Client: A phenylalanine, flanked by arginines and small nonpolar patches, marks the site on my target, a RelE/ParE family toxin from Thalassolituus.

The target sequence is MNGFRVSNAAMNDLRGVAACTERTWGGQQRRDYLRRIDETFHFLANNPSLGSHCDYIAADLRKYPCGSHVIYYELDATGIFVVRVLHREMDVSAEIG

My starting minibinder, 83 residues long, is MSSSEAKRRLKERALKRFRELAEDNGYTLTPTQERLLERGVERKVADMSPEEAESQLDELMDIFEKLLRSGNDAAINSFLRII

Consultant: That is target F43, and the binder faces the site with its second, third and fourth helices. All structures and binding effects here are computed, not measured. Each trial is compared with the working design, the best so far.

Client: Binder D47 hydrogen-bonds to target R88 through a backbone atom, E52 forms a salt bridge with R88, and K66 touches target L50. Could D47→F/E52→A/K66→G tighten the hold?

Consultant: No, the predicted hold stays similar, so the starting design stands. F47 meets target W25 and Q29, A52 still touches R88, and G66 has no lasting contact. New packing may offset the lost polar bonds.

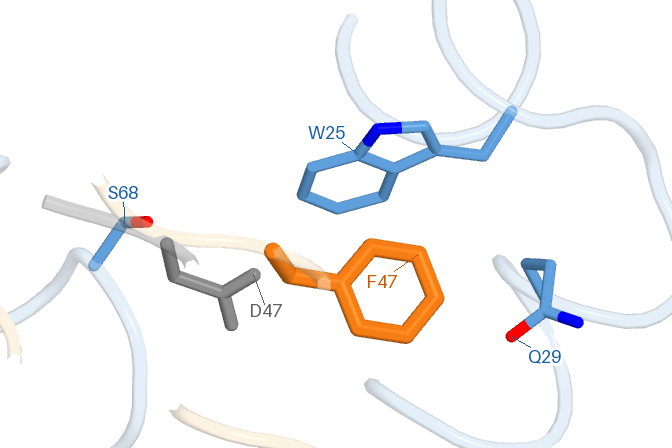
D47→F near target W25, Q29 and S68, with the old side chain gray, the new one orange and target residues blue. Here and below, any dashes link polar atoms that lie close in one sampled model; the text follows the consensus of the predictions, so the two can differ.

Client: Binder K44, in the second helix, grazes target C66 and G67. Is K44→R a stronger binder, a weaker one, or no change?

Consultant: No change is predicted. The arginine keeps the positive charge and lies near target R36, also positive, so it probably has little to offer.

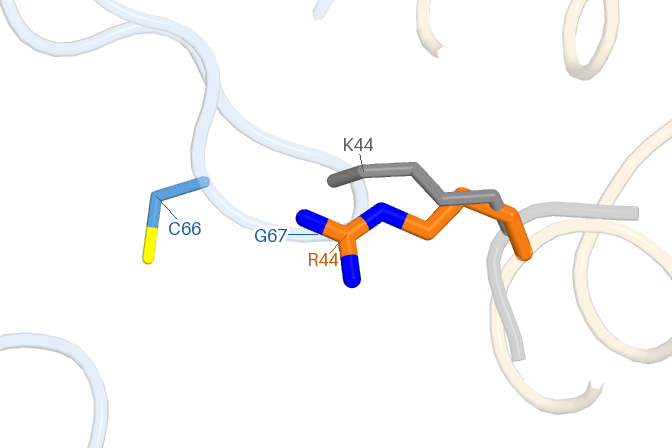
K44→R beside target C66 and G67.

Client: Binder S78 rests against target F43, while P50 and I83 have no lasting contact. Is P50→A/S78→Q/I83→L predicted to bind more strongly?

Consultant: Yes, it appears to, and it becomes the working design. Q78 stays against F43, L83 grazes target R36, and binder L60 gains target Y64. A50 makes no contact but might steady the third helix. No edit can take the credit alone.

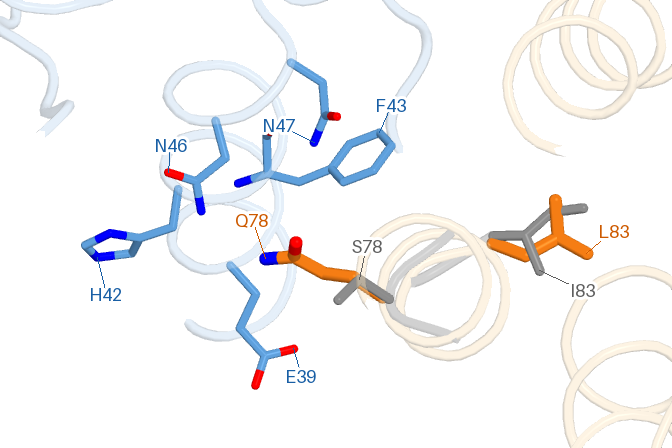
S78→Q and I83→L, with target E39, H42, F43, N46 and N47.

Client: Binder Q56, in the third helix, touches target P65 and hydrogen-bonds to the G67 backbone. Could Q56→H give a tighter hold?

Consultant: No, the predicted hold is looser. Histidine touches P65 and R88, but the hydrogen bond disappears, as does binder L60's contact with target Y64. Glutamine's flexible amide probably reaches the backbone better than a ring.

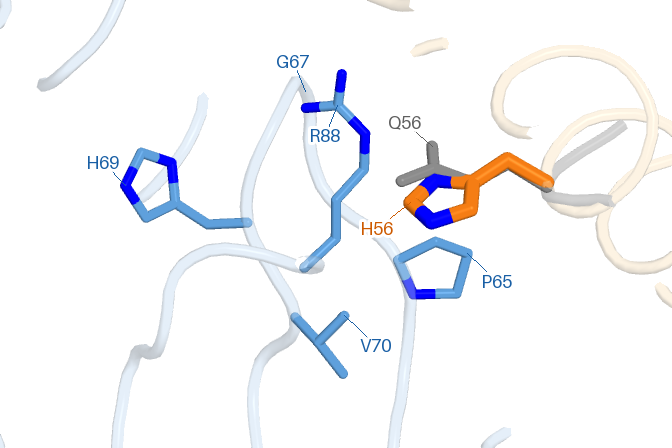
Q56→H among target P65, G67, H69, V70 and R88.

Client: Binder D47 now only brushes target R36, S68 and R88. Where does D47→E fall: stronger, weaker or unchanged?

Consultant: Stronger in the predictions, so E47 joins the working design. It forms a salt bridge with R36 and touches target G67, while binder L83 gains a backbone hydrogen bond with R36. The extra methylene plausibly brings the acid within reach.

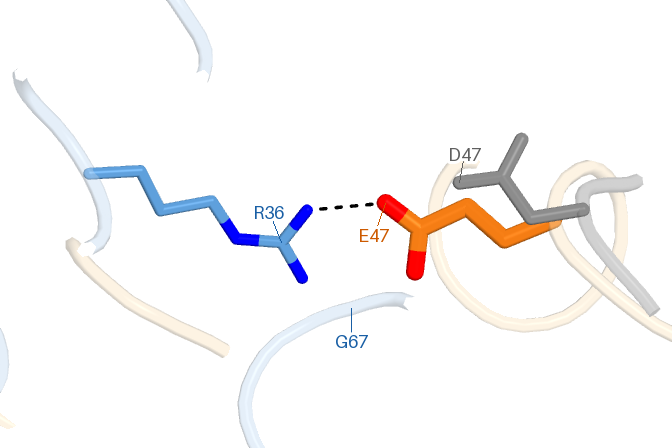
D47→E with target R36 and G67.

Client: Binder L21 and D73 have no regular partner on the target, and Q78 lies against target F43. Does L21→I/D73→E/Q78→S bind more strongly?

Consultant: No, predicted binding is comparable. I21 and E73 stay clear of the target, and serine still touches F43. That suggests glutamine at 78 is not essential to the earlier gain.

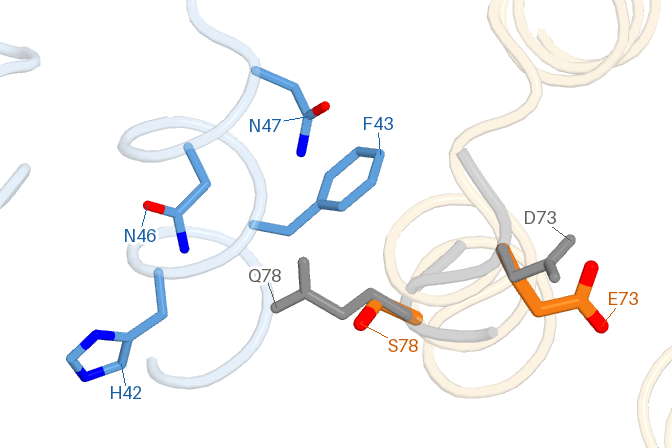
Q78→S and D73→E, with target H42, F43, N46 and N47.

Client: Binder Q56 touches target P65, binder L67 touches target F43 and L50, and Q78 also meets F43. Could Q56→K/L67→A/Q78→E improve the grip?

Consultant: No, the predicted grip is far looser, and no reliable bound arrangement emerges, so there are no new contacts to read. Losing leucine's nonpolar bulk or placing charges at the interface could each contribute.

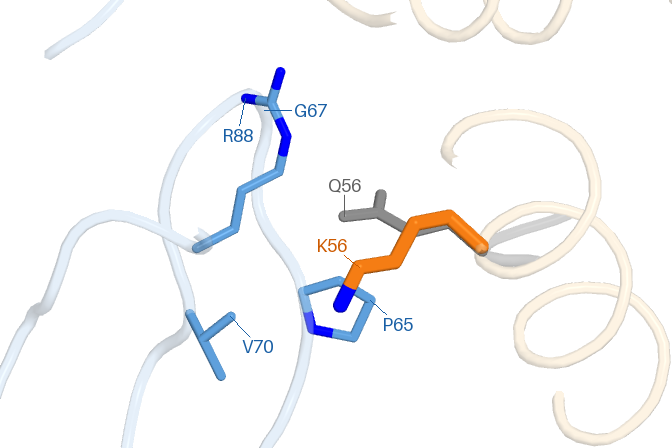
Q56→K, with the variant overlaid on the earlier design's pose, near target P65, G67, V70 and R88.

Client: Binder I63, in the third helix, nestles against target L50 and Y64. How would you class I63→L: stronger, weaker or unchanged?

Consultant: Much weaker, as modelled. Leucine keeps L50 but loses Y64, and binder E52, L60 and K66 lose packing too. It branches farther from the backbone than isoleucine, a shape that may fit poorly here and shift the helix.

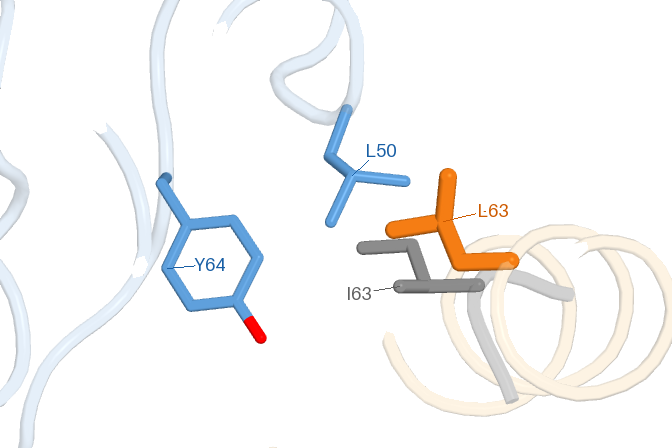
I63→L against target L50 and Y64.

Client: Binder E52 lies against target R88 and forms a salt bridge with it, but sits near the like-charged target E89. Is E52→L predicted to bind more strongly?

Consultant: No, it appears comparable. Leucine still leans on R88. Losing both an attraction and a repulsion may roughly cancel, which also fits the earlier trial with alanine here.

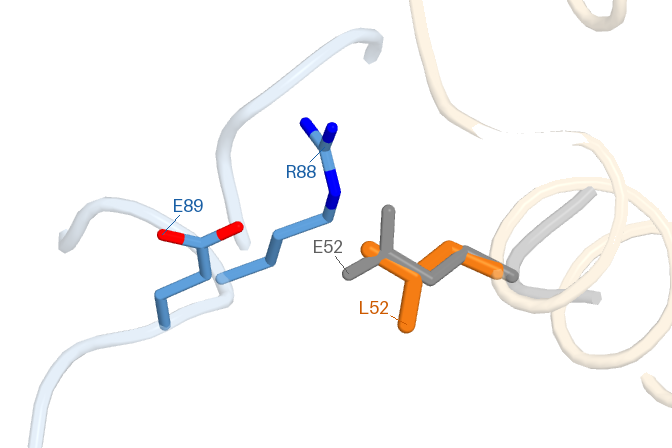
E52→L beside target R88 and E89.

Client: Back to binder I63, against target L50 and Y64. Could I63→K hold more tightly?

Consultant: No, the predicted hold is similar. Lysine keeps both contacts and hydrogen-bonds to target S52 and the L50 backbone. Its unbranched chain apparently fits where leucine does not, with the amine finding polar partners.

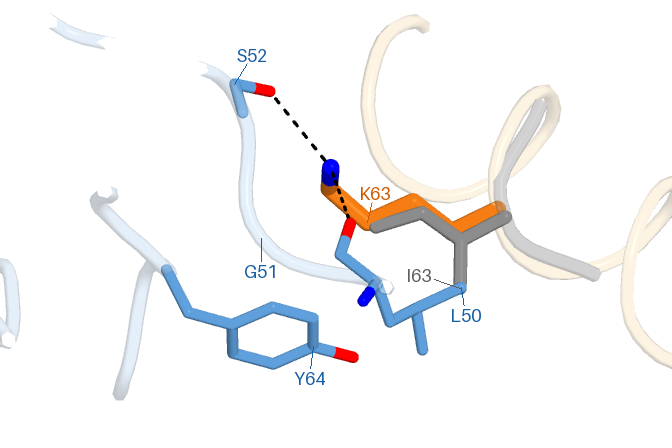
I63→K with target L50, G51, S52 and Y64.

Client: Binder K66 touches target L50. Stronger, weaker or no change for K66→M?

Consultant: Far weaker by prediction, with no trustworthy placement on the target. The contacts don't explain this. Glycine here is tolerated in the first trial, alongside other edits, so losing the lysine is an incomplete answer.

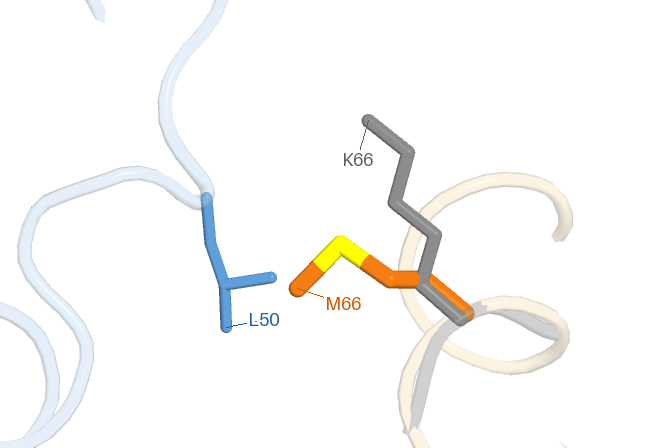
K66→M near target L50, with the variant superimposed on the earlier design's pose.

Client: Binder L83, at the end of the chain, has a backbone hydrogen bond with target R36. Does L83→Y bind more strongly?

Consultant: No, it is predicted to bind much more weakly. Tyrosine only skims R36, the hydrogen bond is gone, and binder L60 loses target Y64. The larger ring may push the chain end out of position.

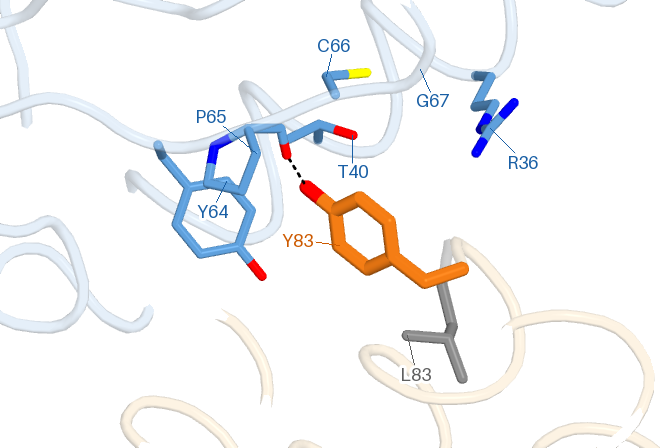
L83→Y among target R36, T40, Y64, P65, C66 and G67.

Client: Binder K44 sits near the like charge of target R36. Could K44→N give a tighter hold?

Consultant: Yes, the predicted hold is far tighter, and N44 enters the working design. Asparagine hardly contacts R36, so the gain probably comes from removing repulsion. That fits the flat result for arginine, which keeps the charge.

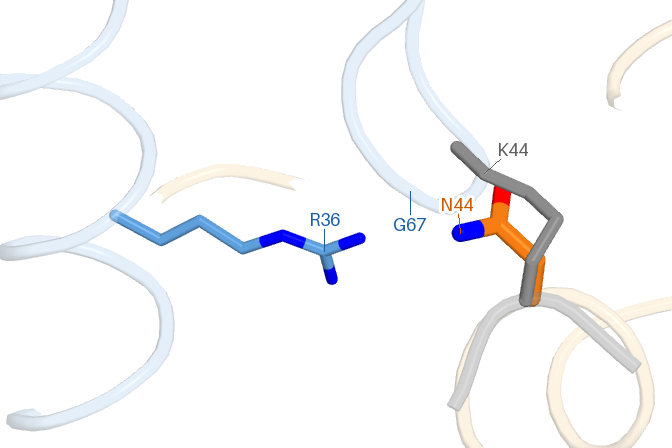
K44→N near target R36 and G67.

Client: Binder R43 touches target R36 despite their like charges, E47 bridges to R36 and touches target G67, and E52 is near target E89. Which way does R43→K/E47→R/E52→K go?

Consultant: Toward weaker predicted binding. K43 stays against R36, R47 turns to target W25 and Q29, and K52 touches E89. Binder E59 gains a salt bridge with target R88, but binder L67 loses target F43. Giving up the bridge to R36 is a plausible cost, though it isn't isolated.

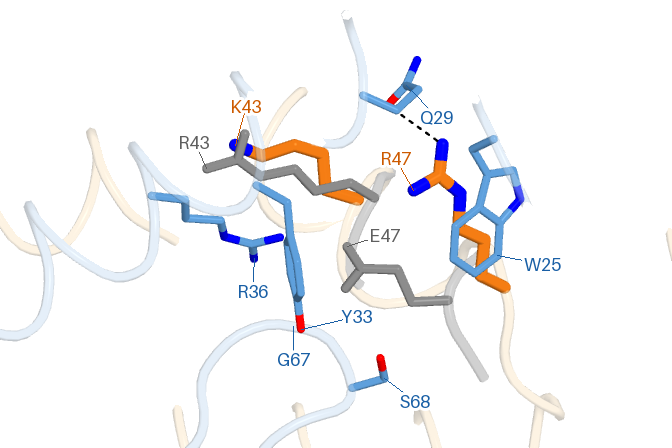
E47→R and R43→K, with target W25, Q29, Y33, R36, G67 and S68.

Client: Binder R43 lies against target R36, M48 against target R88, and Q56 against target P65 while bonding to the G67 backbone. Is R43→D/M48→E/Q56→T predicted to bind more strongly?

Consultant: No, it appears to bind more weakly. D43 has no lasting partner, E48 moves to target S68, and T56 hydrogen-bonds to R88, leaving P65 and G67. Binder L67 again loses F43. These losses may outweigh any relief of repulsion near R36.

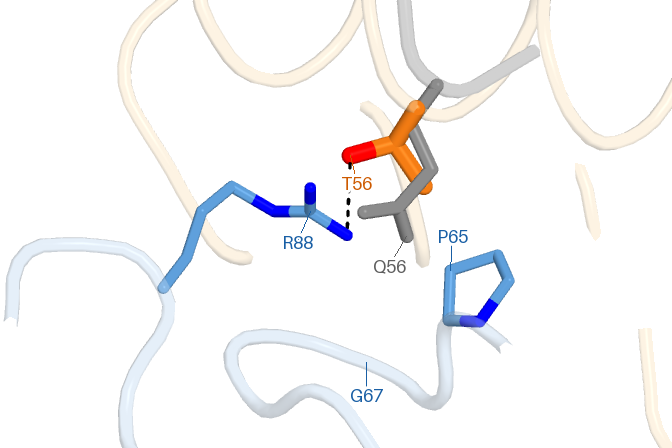
Q56→T with target P65, G67 and R88.

Client: Binder Q78, in the fourth helix, rests on target F43. Could Q78→M tighten the grip?

Consultant: No, the predicted grip stays similar. Methionine touches F43 just as glutamine and serine do, suggesting that a greasier side chain adds little here.

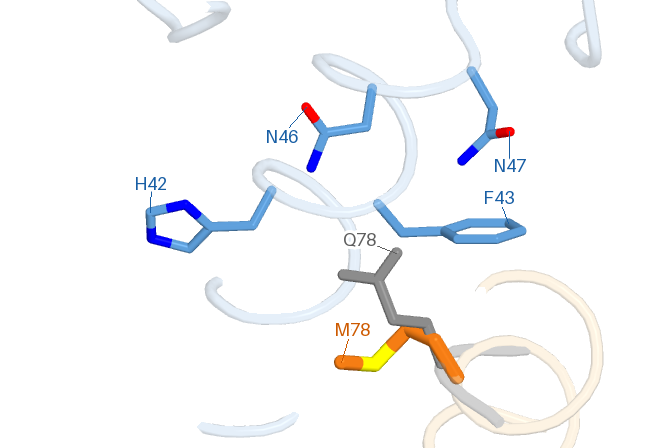
Q78→M near target H42, F43, N46 and N47.

Client: Binder M48, in the loop after the second helix, leans on target R88. Is M48→Y stronger, weaker or unchanged?

Consultant: Much weaker in the predictions, although tyrosine touches target G67, S68 and R88 and hydrogen-bonds to the G67 backbone. The contacts alone don't account for that; perhaps the rigid ring strains the fit.

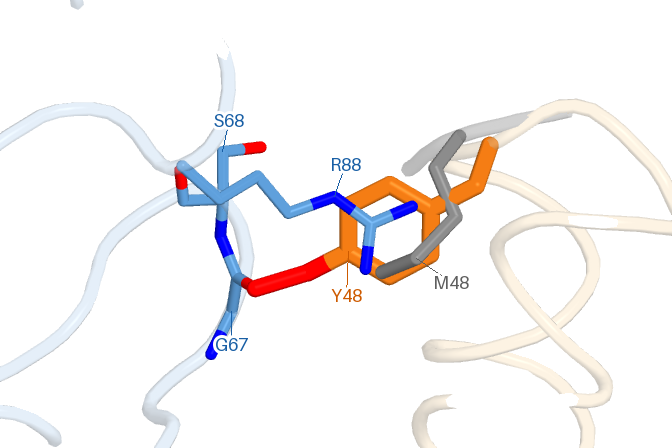
M48→Y against target G67, S68 and R88.

Client: Binder S3 and T30 have no lasting target contact, and M48 meets target R88. Does S3→E/T30→S/M48→L bind more strongly?

Consultant: No, predicted binding is comparable. E3 and S30 remain unengaged, while leucine touches target S68 and R88. A medium-sized nonpolar side chain seems to suit this loop position.

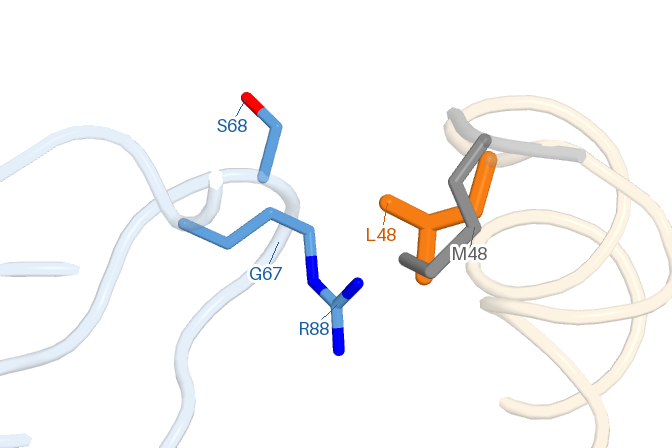
M48→L beside target G67, S68 and R88.

Client: Binder L67, in the third helix, spans target F43 and L50. Could L67→A hold more tightly?

Consultant: No, the predicted hold loosens. Alanine loses F43 and only grazes L50, and binder I63 also loses L50, though I82 gains target Y64. A methyl group is probably too small to cover this nonpolar patch, which may partly explain the earlier combination containing this edit.

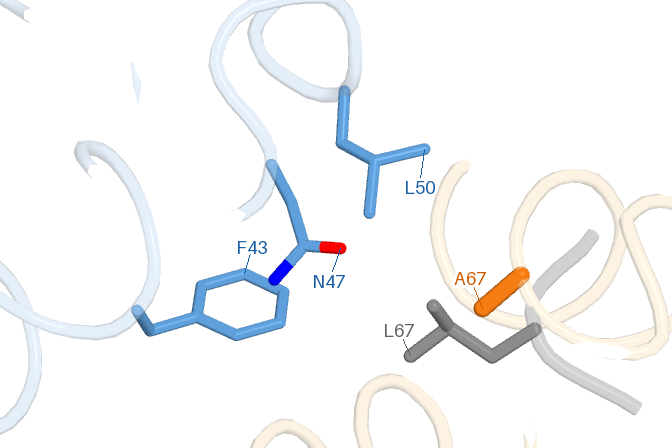
L67→A with target F43, N47 and L50.

Client: Which design comes out best overall?

Consultant: The one carrying K44→N/D47→E/P50→A/S78→Q/I83→L. It is predicted to bind far more strongly than the start, with a confidently modelled interface.

Its sequence is MSSSEAKRRLKERALKRFRELAEDNGYTLTPTQERLLERGVERNVAEMSAEEAESQLDELMDIFEKLLRSGNDAAINQFLRIL

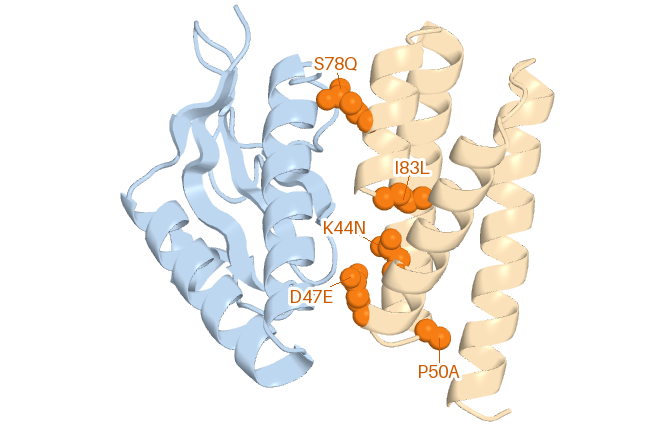
The whole final complex, with the target pale blue, the binder pale orange and side chains that differ from the start as orange spheres.

Client: So what does this target want from a binder?

Consultant: Around target R36, the predictions favor glutamate at binder 47 and a neutral asparagine at 44, with binder I82 and L83 making backbone hydrogen bonds to that arginine. They favor nonpolar cover for target F43 from binder L67, F79 and I82, and for target L50 and Y64 from binder I63, where lysine also serves. Binder Q56 does best as glutamine, reaching the target G67 backbone and joining binder L60 against target P65. Methionine or leucine at binder 48 suits target R88, while binder 52 and 78 tolerate several side chains.

On the binder, the predictions argue against positive charge at 44, tyrosine at 48 or 83, histidine at 56, leucine at 63, methionine at 66 and alanine at 67.